The site on this exosome protein from Thermoplasmata poses a mixed chemical problem: its strands expose greasy side chains among acidic and basic ones, beside glycine-containing loops with open backbone. A binder, here a 64-residue miniprotein contacting it through two helices, has to cover the first while accommodating the rest.

Target sequence: MKLIHNIIVSIFEKKPDNLDIIYDILHYLLPVDFDKEKIDLSHEEVDGLTGDKIHIIKLKTTKNKHNNLLLSNVFNNLSMEDKKLIMEQRESRLNSEGYFFLRLDKDNLFRKKFVLTDGGNCFHFKIKLAAYPATQEQFMNVLERLFIEMGCSLEK

Starting binder: NKKTKKKKEIVKILFKLYEIVNKPYKEEKKKNGGKRVPTEYAKIGDKLREMILKYVKEIQKEEQ

Predicted complex (target, then binder):
């Protein structure tokens, strides 16, 4: 068992003009042939309360090579300040089911700038940690090992 | 059908709630140069996104 069971990246978008760049960013994050690698990519439309169309784009990775590539691309491009903030907030970002959460600002990511956010205008990352037994202690141990593998050190 | 229509109405409400819980972050960003504020709203937002994604998947399966 590896450190990551799966990753779900999701985007809510009201402006259809932004759909092409959302797909471009997803391919930037995971630079593989989605069809040949059988990447789970979906696009759904729903109506909001005021009648607006809301596009829901979801990318799910389950294979270790895709999980590691996707997450390393995120961490390699984050500023050191944002990496430190993610590590400092690790307890609040990890839920009791072993999911670890982070958000990247959508407008900055359209410009290929990786900026951590807690706002709703985001690319949302839901990361299922692979821990056995499935306890809070083991989820945190896996998460800390993940930070080390992503080159995140609390030194200095 | 009636069950699917109910789920669509639930999704509309969930998106509205999601917008509401994201509002405090937007206001705090304006006030203090984007400094970090309460994570509990983001946690609630994460749960709302999970519910939205679950219902959307169920709706799509039912409309197949």
């Amino acid at each position: 068992m590896k450190l990551i069971h799966n990753i779900i990246v999701s985007i809510f978008e009201k402006k259809p003009d932004n759909l092409d760049i959302i797909y471009d960013i997803l391919h930037y994050l995971l630079p593989v042939d989605f069809d040949k690698e059988k990447i789970d990519l979906s696009h759904e439309e729903v109506d909001g309360l005021t009648g607006d169309k809301i596009h829901i784009i979801k990318l799910k990775t389950t294979k270790n090579k895709h999980n590691n590539l996707l997450l390393s691309n995120v961490f390699n491009n984050l500023s050191m300040e944002d990496k430190k903030l993610i590590m400092e907030q690790r307890e609040s970002r990890l839920n009791s089911e072993g999911y670890f959460f982070l958000r990247l600002d959508k407008d900055n990511l359209f410009r290929k700038k990786f900026v951590l956010t807690d706002g709703g205008n985001c690319f949302h990352f839901k990361i299922k940690l692979a821990a056995y037994p499935a306890t809070q202690e083991q989820f945190m141990n896996v998460l800390e090992r993940l930070f080390i593998e992503m080159g995140c050190s609390l030194e200095k | 059908n009636k069950k699917t229509k109910k789920k669509k109405e639930i999704v509309k409400i969930l998106f509205k709630l999601y917008e509401i819980v994201n509002k405090p972050y937007k206001e705090e960003k304006k006030k203090n140069g984007g400094k970090r504020v309460p994570t509990e709203y983001a946690k609630i937002g994460d749960k709302l996104r999970e519910m939205i994604l679950k219902y959307v998947k169920e709706i799509q399966k039912e409309e197949q």

All structures and binding effects here are computed, not measured. Each step makes substitutions in the running best, initially the starting binder.

## Step 1: Q60K

Problem: Binder Q60, on helix 2, hydrogen-bonds to target E44. Does Q60K make the modelled binder stickier?

Solution: No, it is predicted to be about equally sticky, and is not kept. K60 forms a salt bridge with E44, perhaps just trading one polar contact for another.

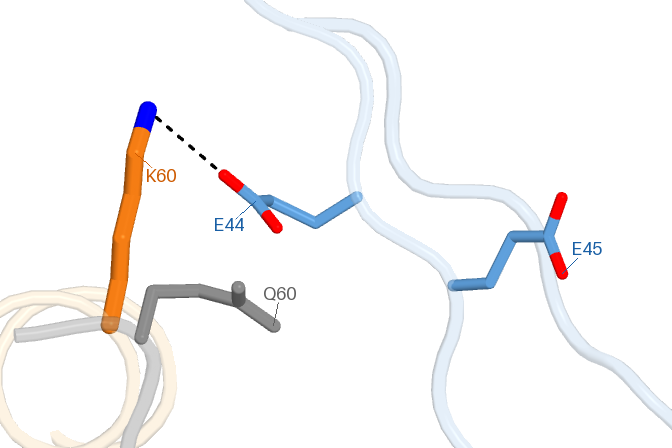
Q60K near target E44 and E45, with the old side chain gray, the new one orange and target residues blue. Throughout, dashed lines are the polar contacts of just the one model drawn; the discussion ignores those that don't recur across predictions.

## Step 2: K12E

Problem: Binder K12, on helix 1, lies against target D47, G48 and L49. Is the K12E variant predicted to bind less well than the running best?

Solution: Yes, it is predicted to bind far less well, so K12 stays. Glutamate still touches G48 and L49 but loses D47, probably because the two acids repel.

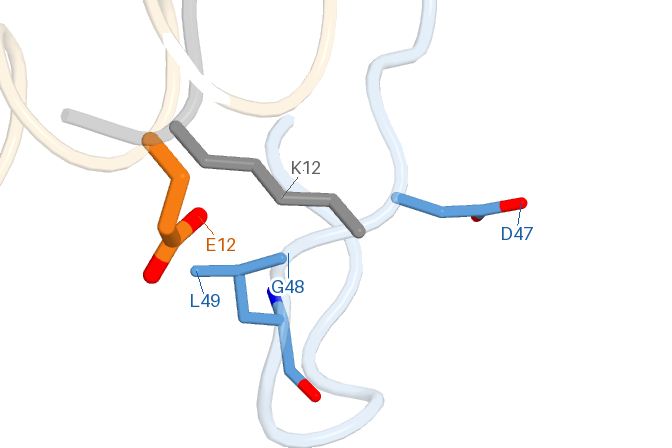
K12E beside target D47, G48 and L49.

## Step 3: V11W, N22Q, V56W

Problem: Binder V11 touches target V46, N22 hydrogen-bonds to target R103, and V56 rests on target E44, V46 and I56. Do V11W, N22Q and V56W undermine the running best?

Solution: Yes, predicted binding falls sharply, and all are dropped. The variant cannot be placed reliably on the target. The tryptophans may crowd the surface around V46, though no substitution is isolated.

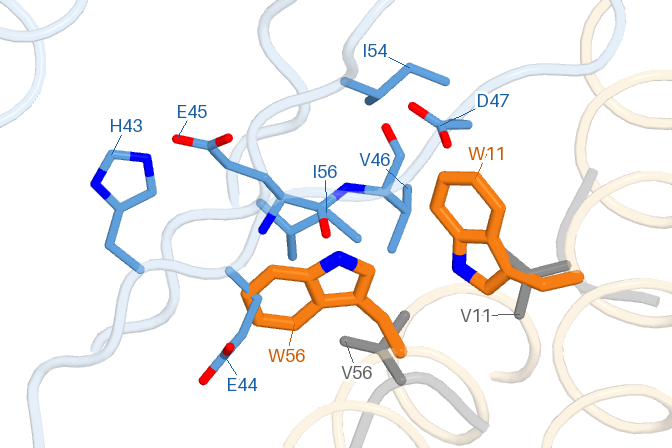
V56W and V11W, laid onto the earlier pose, near target E44, V46 and I56.

## Step 4: T39P

Problem: Binder T39, on helix 2, has no lasting target contact. Imagine a version differing only by T39P: how would its computed affinity compare?

Solution: Predicted affinity is roughly unchanged, so T39 stays. Proline makes no lasting contact either, and a new hydrogen bond from binder N22 to the target's G120 backbone brings no evident benefit.

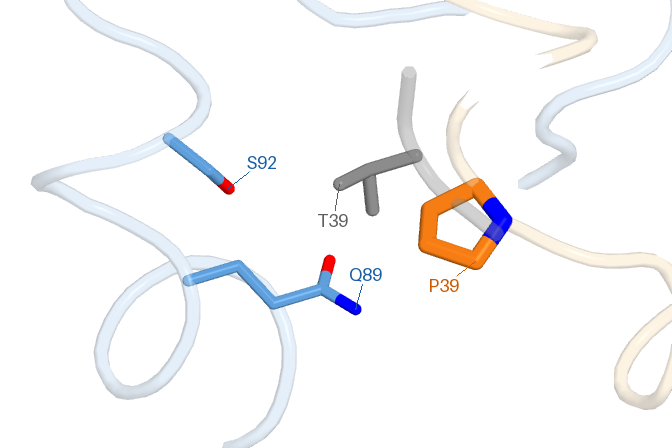
T39P near target Q89 and S92.

## Step 5: N22D

Problem: Binder N22, on helix 1, hydrogen-bonds to target R103 and touches G120. Is it true that N22D leaves modelled binding unaffected?

Solution: No, predicted binding rises, making this the running best. D22 hydrogen-bonds to the G120 backbone instead. Negative charge near R103 might help, but no salt bridge appears, and the contacts do not explain the gain.

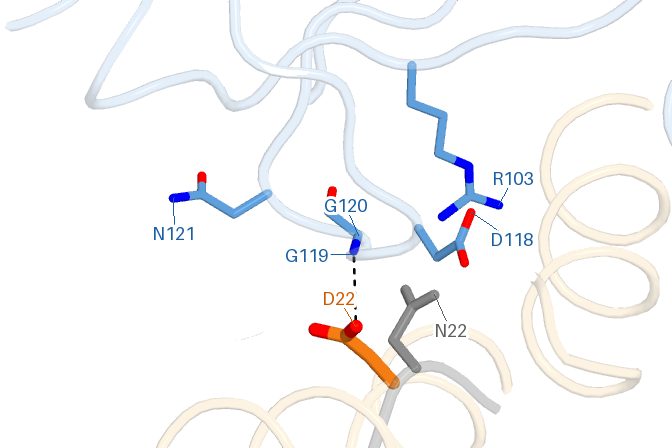
N22D beside target R103 and the D118–N121 loop.

## Step 6: L53F

Problem: Binder L53, on helix 2, only grazes target S10, F12 and I56. Is L53F predicted to make the binder stickier?

Solution: No, it is modelled as about equally sticky, so L53 stays. The ring presses on those residues and target K58, but binder V56 loses I56, possibly cancelling the benefit.

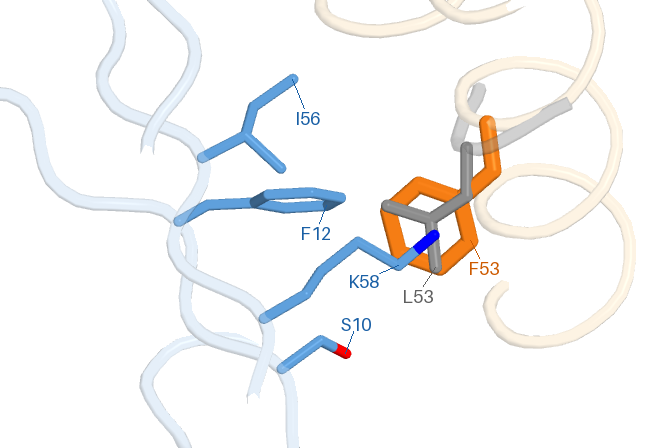
L53F among target S10, F12, I56 and K58.

## Step 7: P24G, Y25R, R49N, Q60K

Problem: Binder P24 has no lasting target contact, while Y25 hydrogen-bonds to target T117, R49 to target S10, and Q60 to target E44. Is a variant with P24G, Y25R, R49N and Q60K expected to bind less well?

Solution: No, it is predicted to bind better, and all carry forward. R25 lies on target D118 and G119 without the T117 bond, and K60 pairs with E44. N49 keeps a hydrogen bond to S10 and packing on target F12 and H124. Its shorter side chain may let helix 2 settle, since binder E50 and L53 gain packing, but the credit belongs to the group.

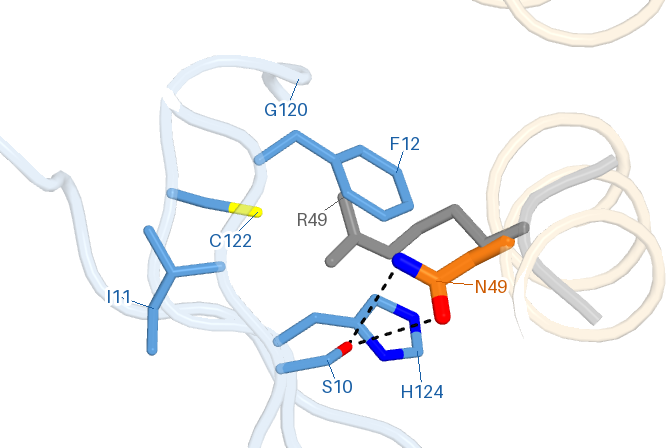
R49N near target S10, F12 and H124.

## Step 8: R25Q, I52V, V56W

Problem: Binder R25 touches target D118 and G119, I52 touches target F12, and V56 touches target E44 and I56. Do R25Q, I52V and V56W undermine the running best?

Solution: Yes, severely in the prediction, so none is kept. Q25 loses G119, V52 retains F12, and W56 spreads to target S42 and K58 while hydrogen-bonding to E44. The added contacts do not explain the drop; excess bulk is a suspect, since both V56W variants fare badly.

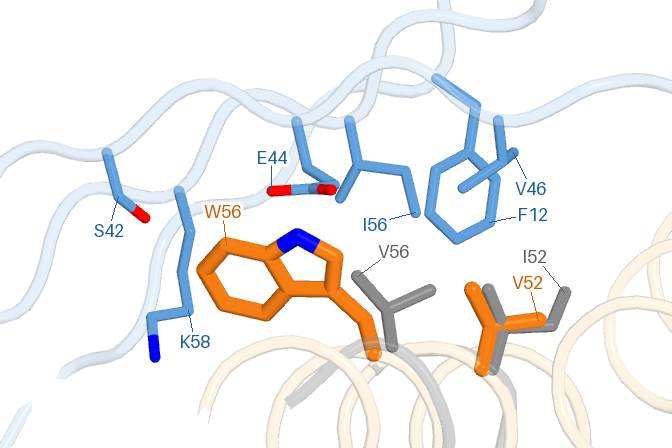
V56W and I52V near target F12, E44, I56 and K58.

## Step 9: D22N, E50D, K57E

Problem: Binder D22 bonds to the target's G120 backbone, E50 pairs with target K126 close to acidic E97, and K57 has no lasting contact. How would predicted affinity compare with D22N, E50D and K57E?

Solution: Computed affinity is comparable, and the running best stands. N22 keeps the backbone bond. D50 retains K126 and escapes E97 but loses packing on target F101, while E57 pairs with target K58. Gains and losses may balance.

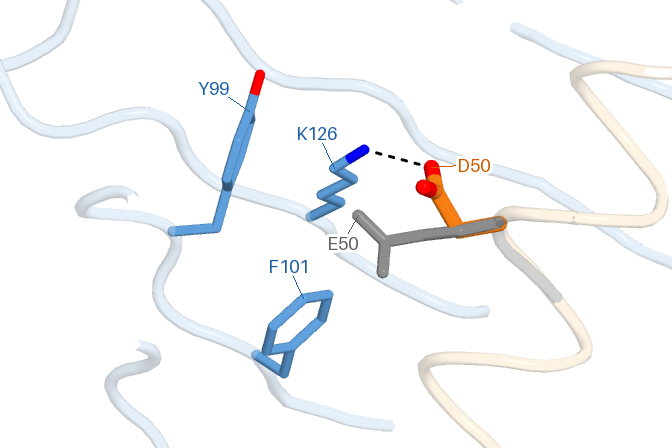
E50D near target Y99, F101 and K126.

## Step 10: F15Y, E19R, K43M, L53H

Problem: Binder F15 nestles among target F12, V46, I54 and I56, and E19 pairs with target K14. Binder K43 brushes target S92, and L53 touches target S10. Would F15Y, E19R, K43M and L53H leave computed binding unaffected?

Solution: No, predicted binding drops, and the set is discarded. Y15 loses V46 and I56, and R19 puts positive charge beside K14; either could hurt. M43 still only brushes S92, and H53 hydrogen-bonds to S10.

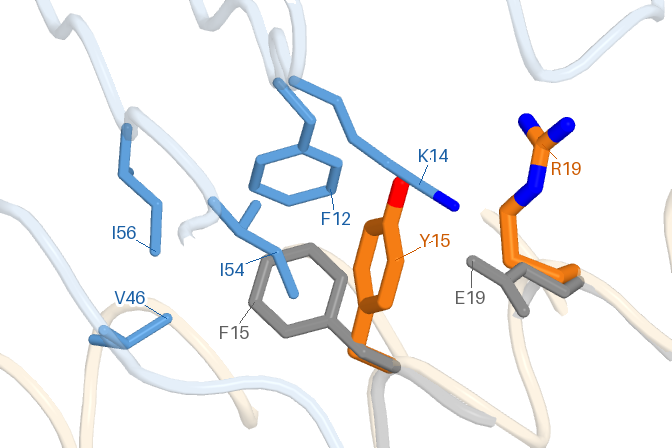
F15Y and E19R near target F12, K14, V46, I54 and I56.

## Step 11: T39P, K43Q, G45L

Problem: On helix 2, binder T39 now touches target S92, K43 brushes it, and G45 scarcely reaches target R103. Do T39P, K43Q and G45L make the modelled binder stickier?

Solution: Yes, it is predicted to be stickier and becomes the running best. P39 stays against S92, Q43 hydrogen-bonds to that residue's backbone, and L45 covers target G119. Binder R25 also gains a salt bridge with target D118. Leucine may fill a gap and steady the helix, though its share is unknown.

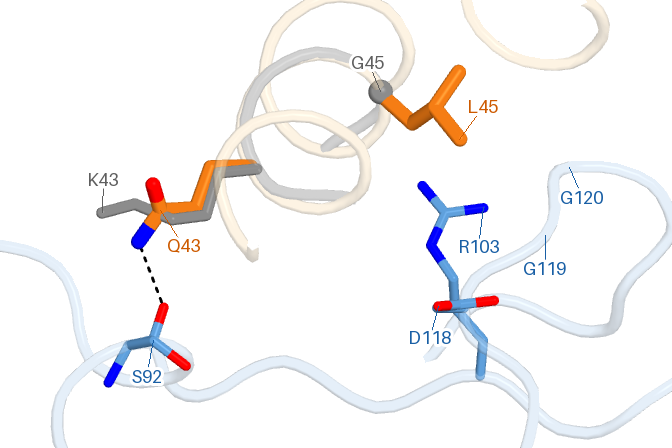
G45L and K43Q near target S92, R103 and G119.

## Step 12: R25Q

Problem: Binder R25, on helix 1, pairs with target D118 and touches G119. Is the R25Q variant predicted to bind less well than the running best?

Solution: No, comparable binding is predicted, and R25 stays. Glutamine hydrogen-bonds to the D118 backbone instead. This points suspicion in step 8 toward the other substitutions, though the background differs.

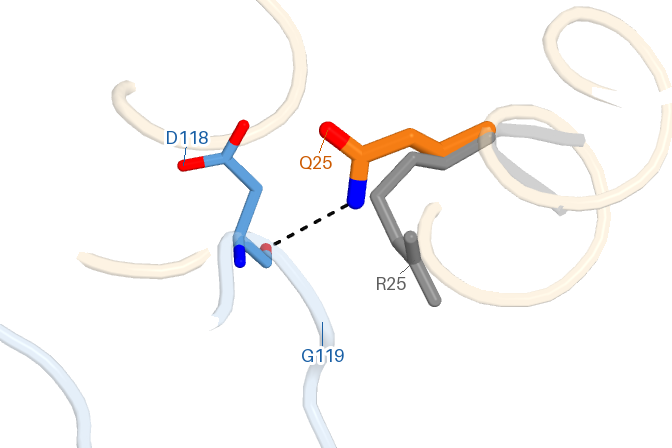
R25Q beside target D118 and G119.

## Step 13: D46N

Problem: Binder D46, on helix 2, touches target F101, hydrogen-bonds to H124 and pairs with R103. Does D46N undermine the running best?

Solution: No, it keeps pace in the prediction, and D46 stays. Asparagine retains F101 and hydrogen-bonds to both polar partners, suggesting that charge is dispensable here.

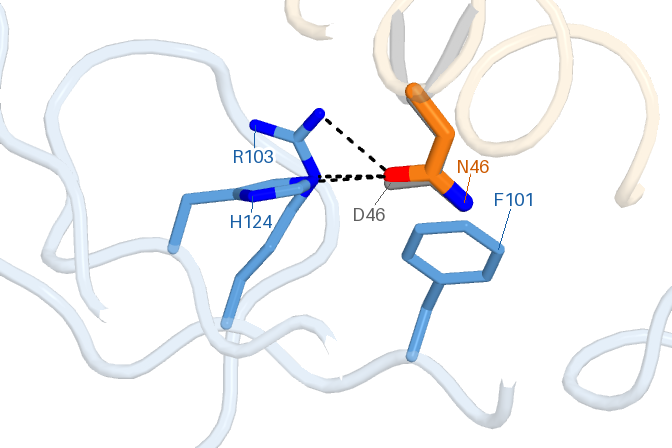
D46N among target F101, R103 and H124.

## Step 14: R25E

Problem: Binder R25 forms a salt bridge with target D118. Imagine reversing its charge with R25E: how would computed affinity compare?

Solution: Predicted affinity is roughly unchanged, so R25 remains. Glutamate still lies on target D118 and G119 despite the like charge; water may screen charges at this loop.

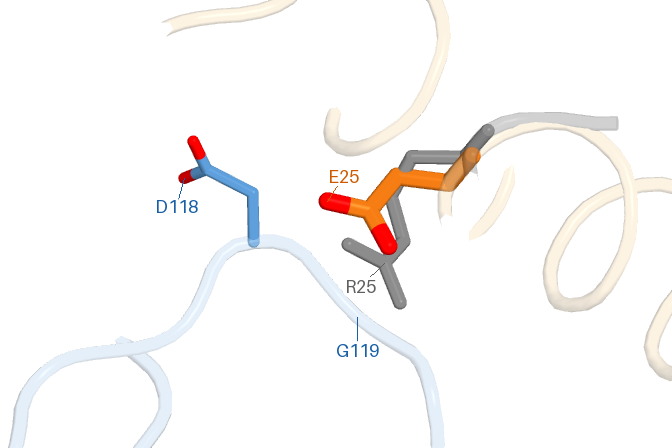
R25E beside target D118 and G119.

## Step 15: R36F

Problem: R36, in the binder's loop, pairs with target E88. Is it true that R36F leaves predicted binding unaffected?

Solution: Yes, essentially unaffected in the model, and R36 stays. Phenylalanine finds no lasting contact, so the salt bridge probably contributes little.

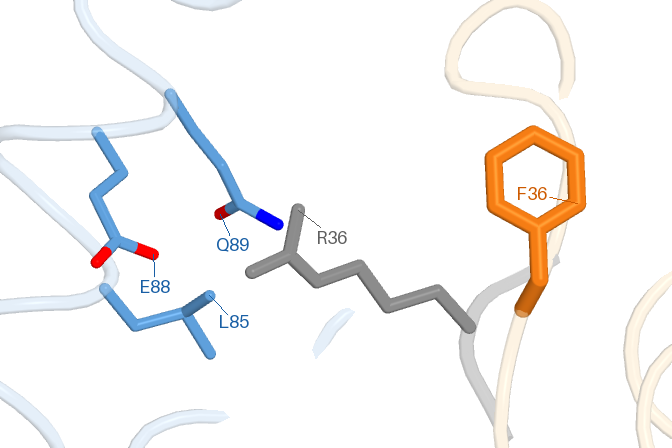
R36F near target L85, E88 and Q89.

## Step 16: K60R

Problem: Binder K60 pairs with target E44. Is K60R expected to make the binder stickier?

Solution: No, it is predicted to be about equally sticky, and K60 stays. Arginine keeps the salt bridge and adds a hydrogen bond to the target's E45 backbone, which may merely replace one with water.

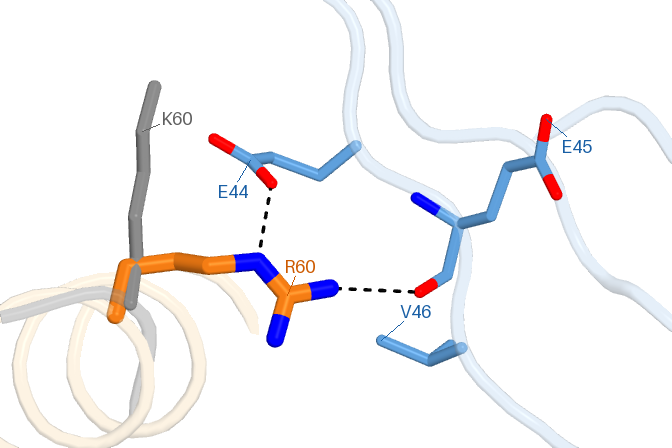
K60R beside target E44, E45 and V46.

## What this target wants

The best design comes from step 11 and carries N22D, P24G, Y25R, T39P, K43Q, G45L, R49N and Q60K. It is predicted to bind far better than the start, with a confidently modelled interface.

Final binder: NKKTKKKKEIVKILFKLYEIVDKGRKEEKKKNGGKRVPPEYAQILDKLNEMILKYVKEIKKEEQ

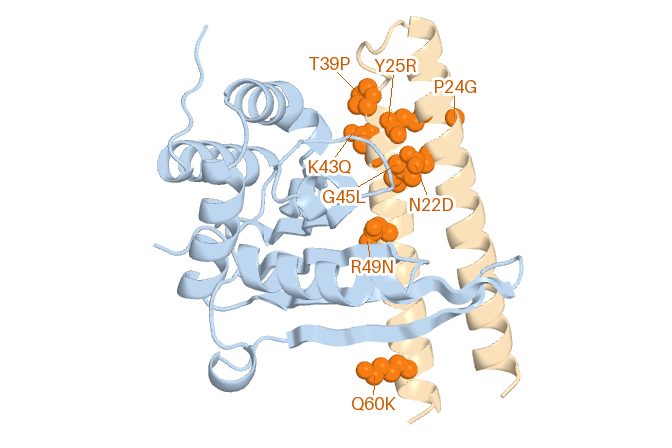
The final complex, with the target pale blue, the binder pale orange and changed side chains as orange spheres.

The predictions favor a hydrophobic core of binder V11, F15, I52 and V56 over target F12, V46, I54 and I56. Around it, they favor lysine at binder position 12 near target D47, and an acid at 19 facing target K14. Binder positions 22, 46 and 49 suit short polar side chains that hydrogen-bond to target G120, R103 or H124, and S10 respectively, with an acid at 50 for target K126. Binder Q43 and L45 belong to a favored combination, while positions 25, 36 and 60 tolerate the alternatives tried.

The clearest thing to avoid is glutamate at binder position 12. Tryptophan at 11 or 56, tyrosine at 15 and arginine at 19 also look unfavorable, although each appears only alongside other substitutions.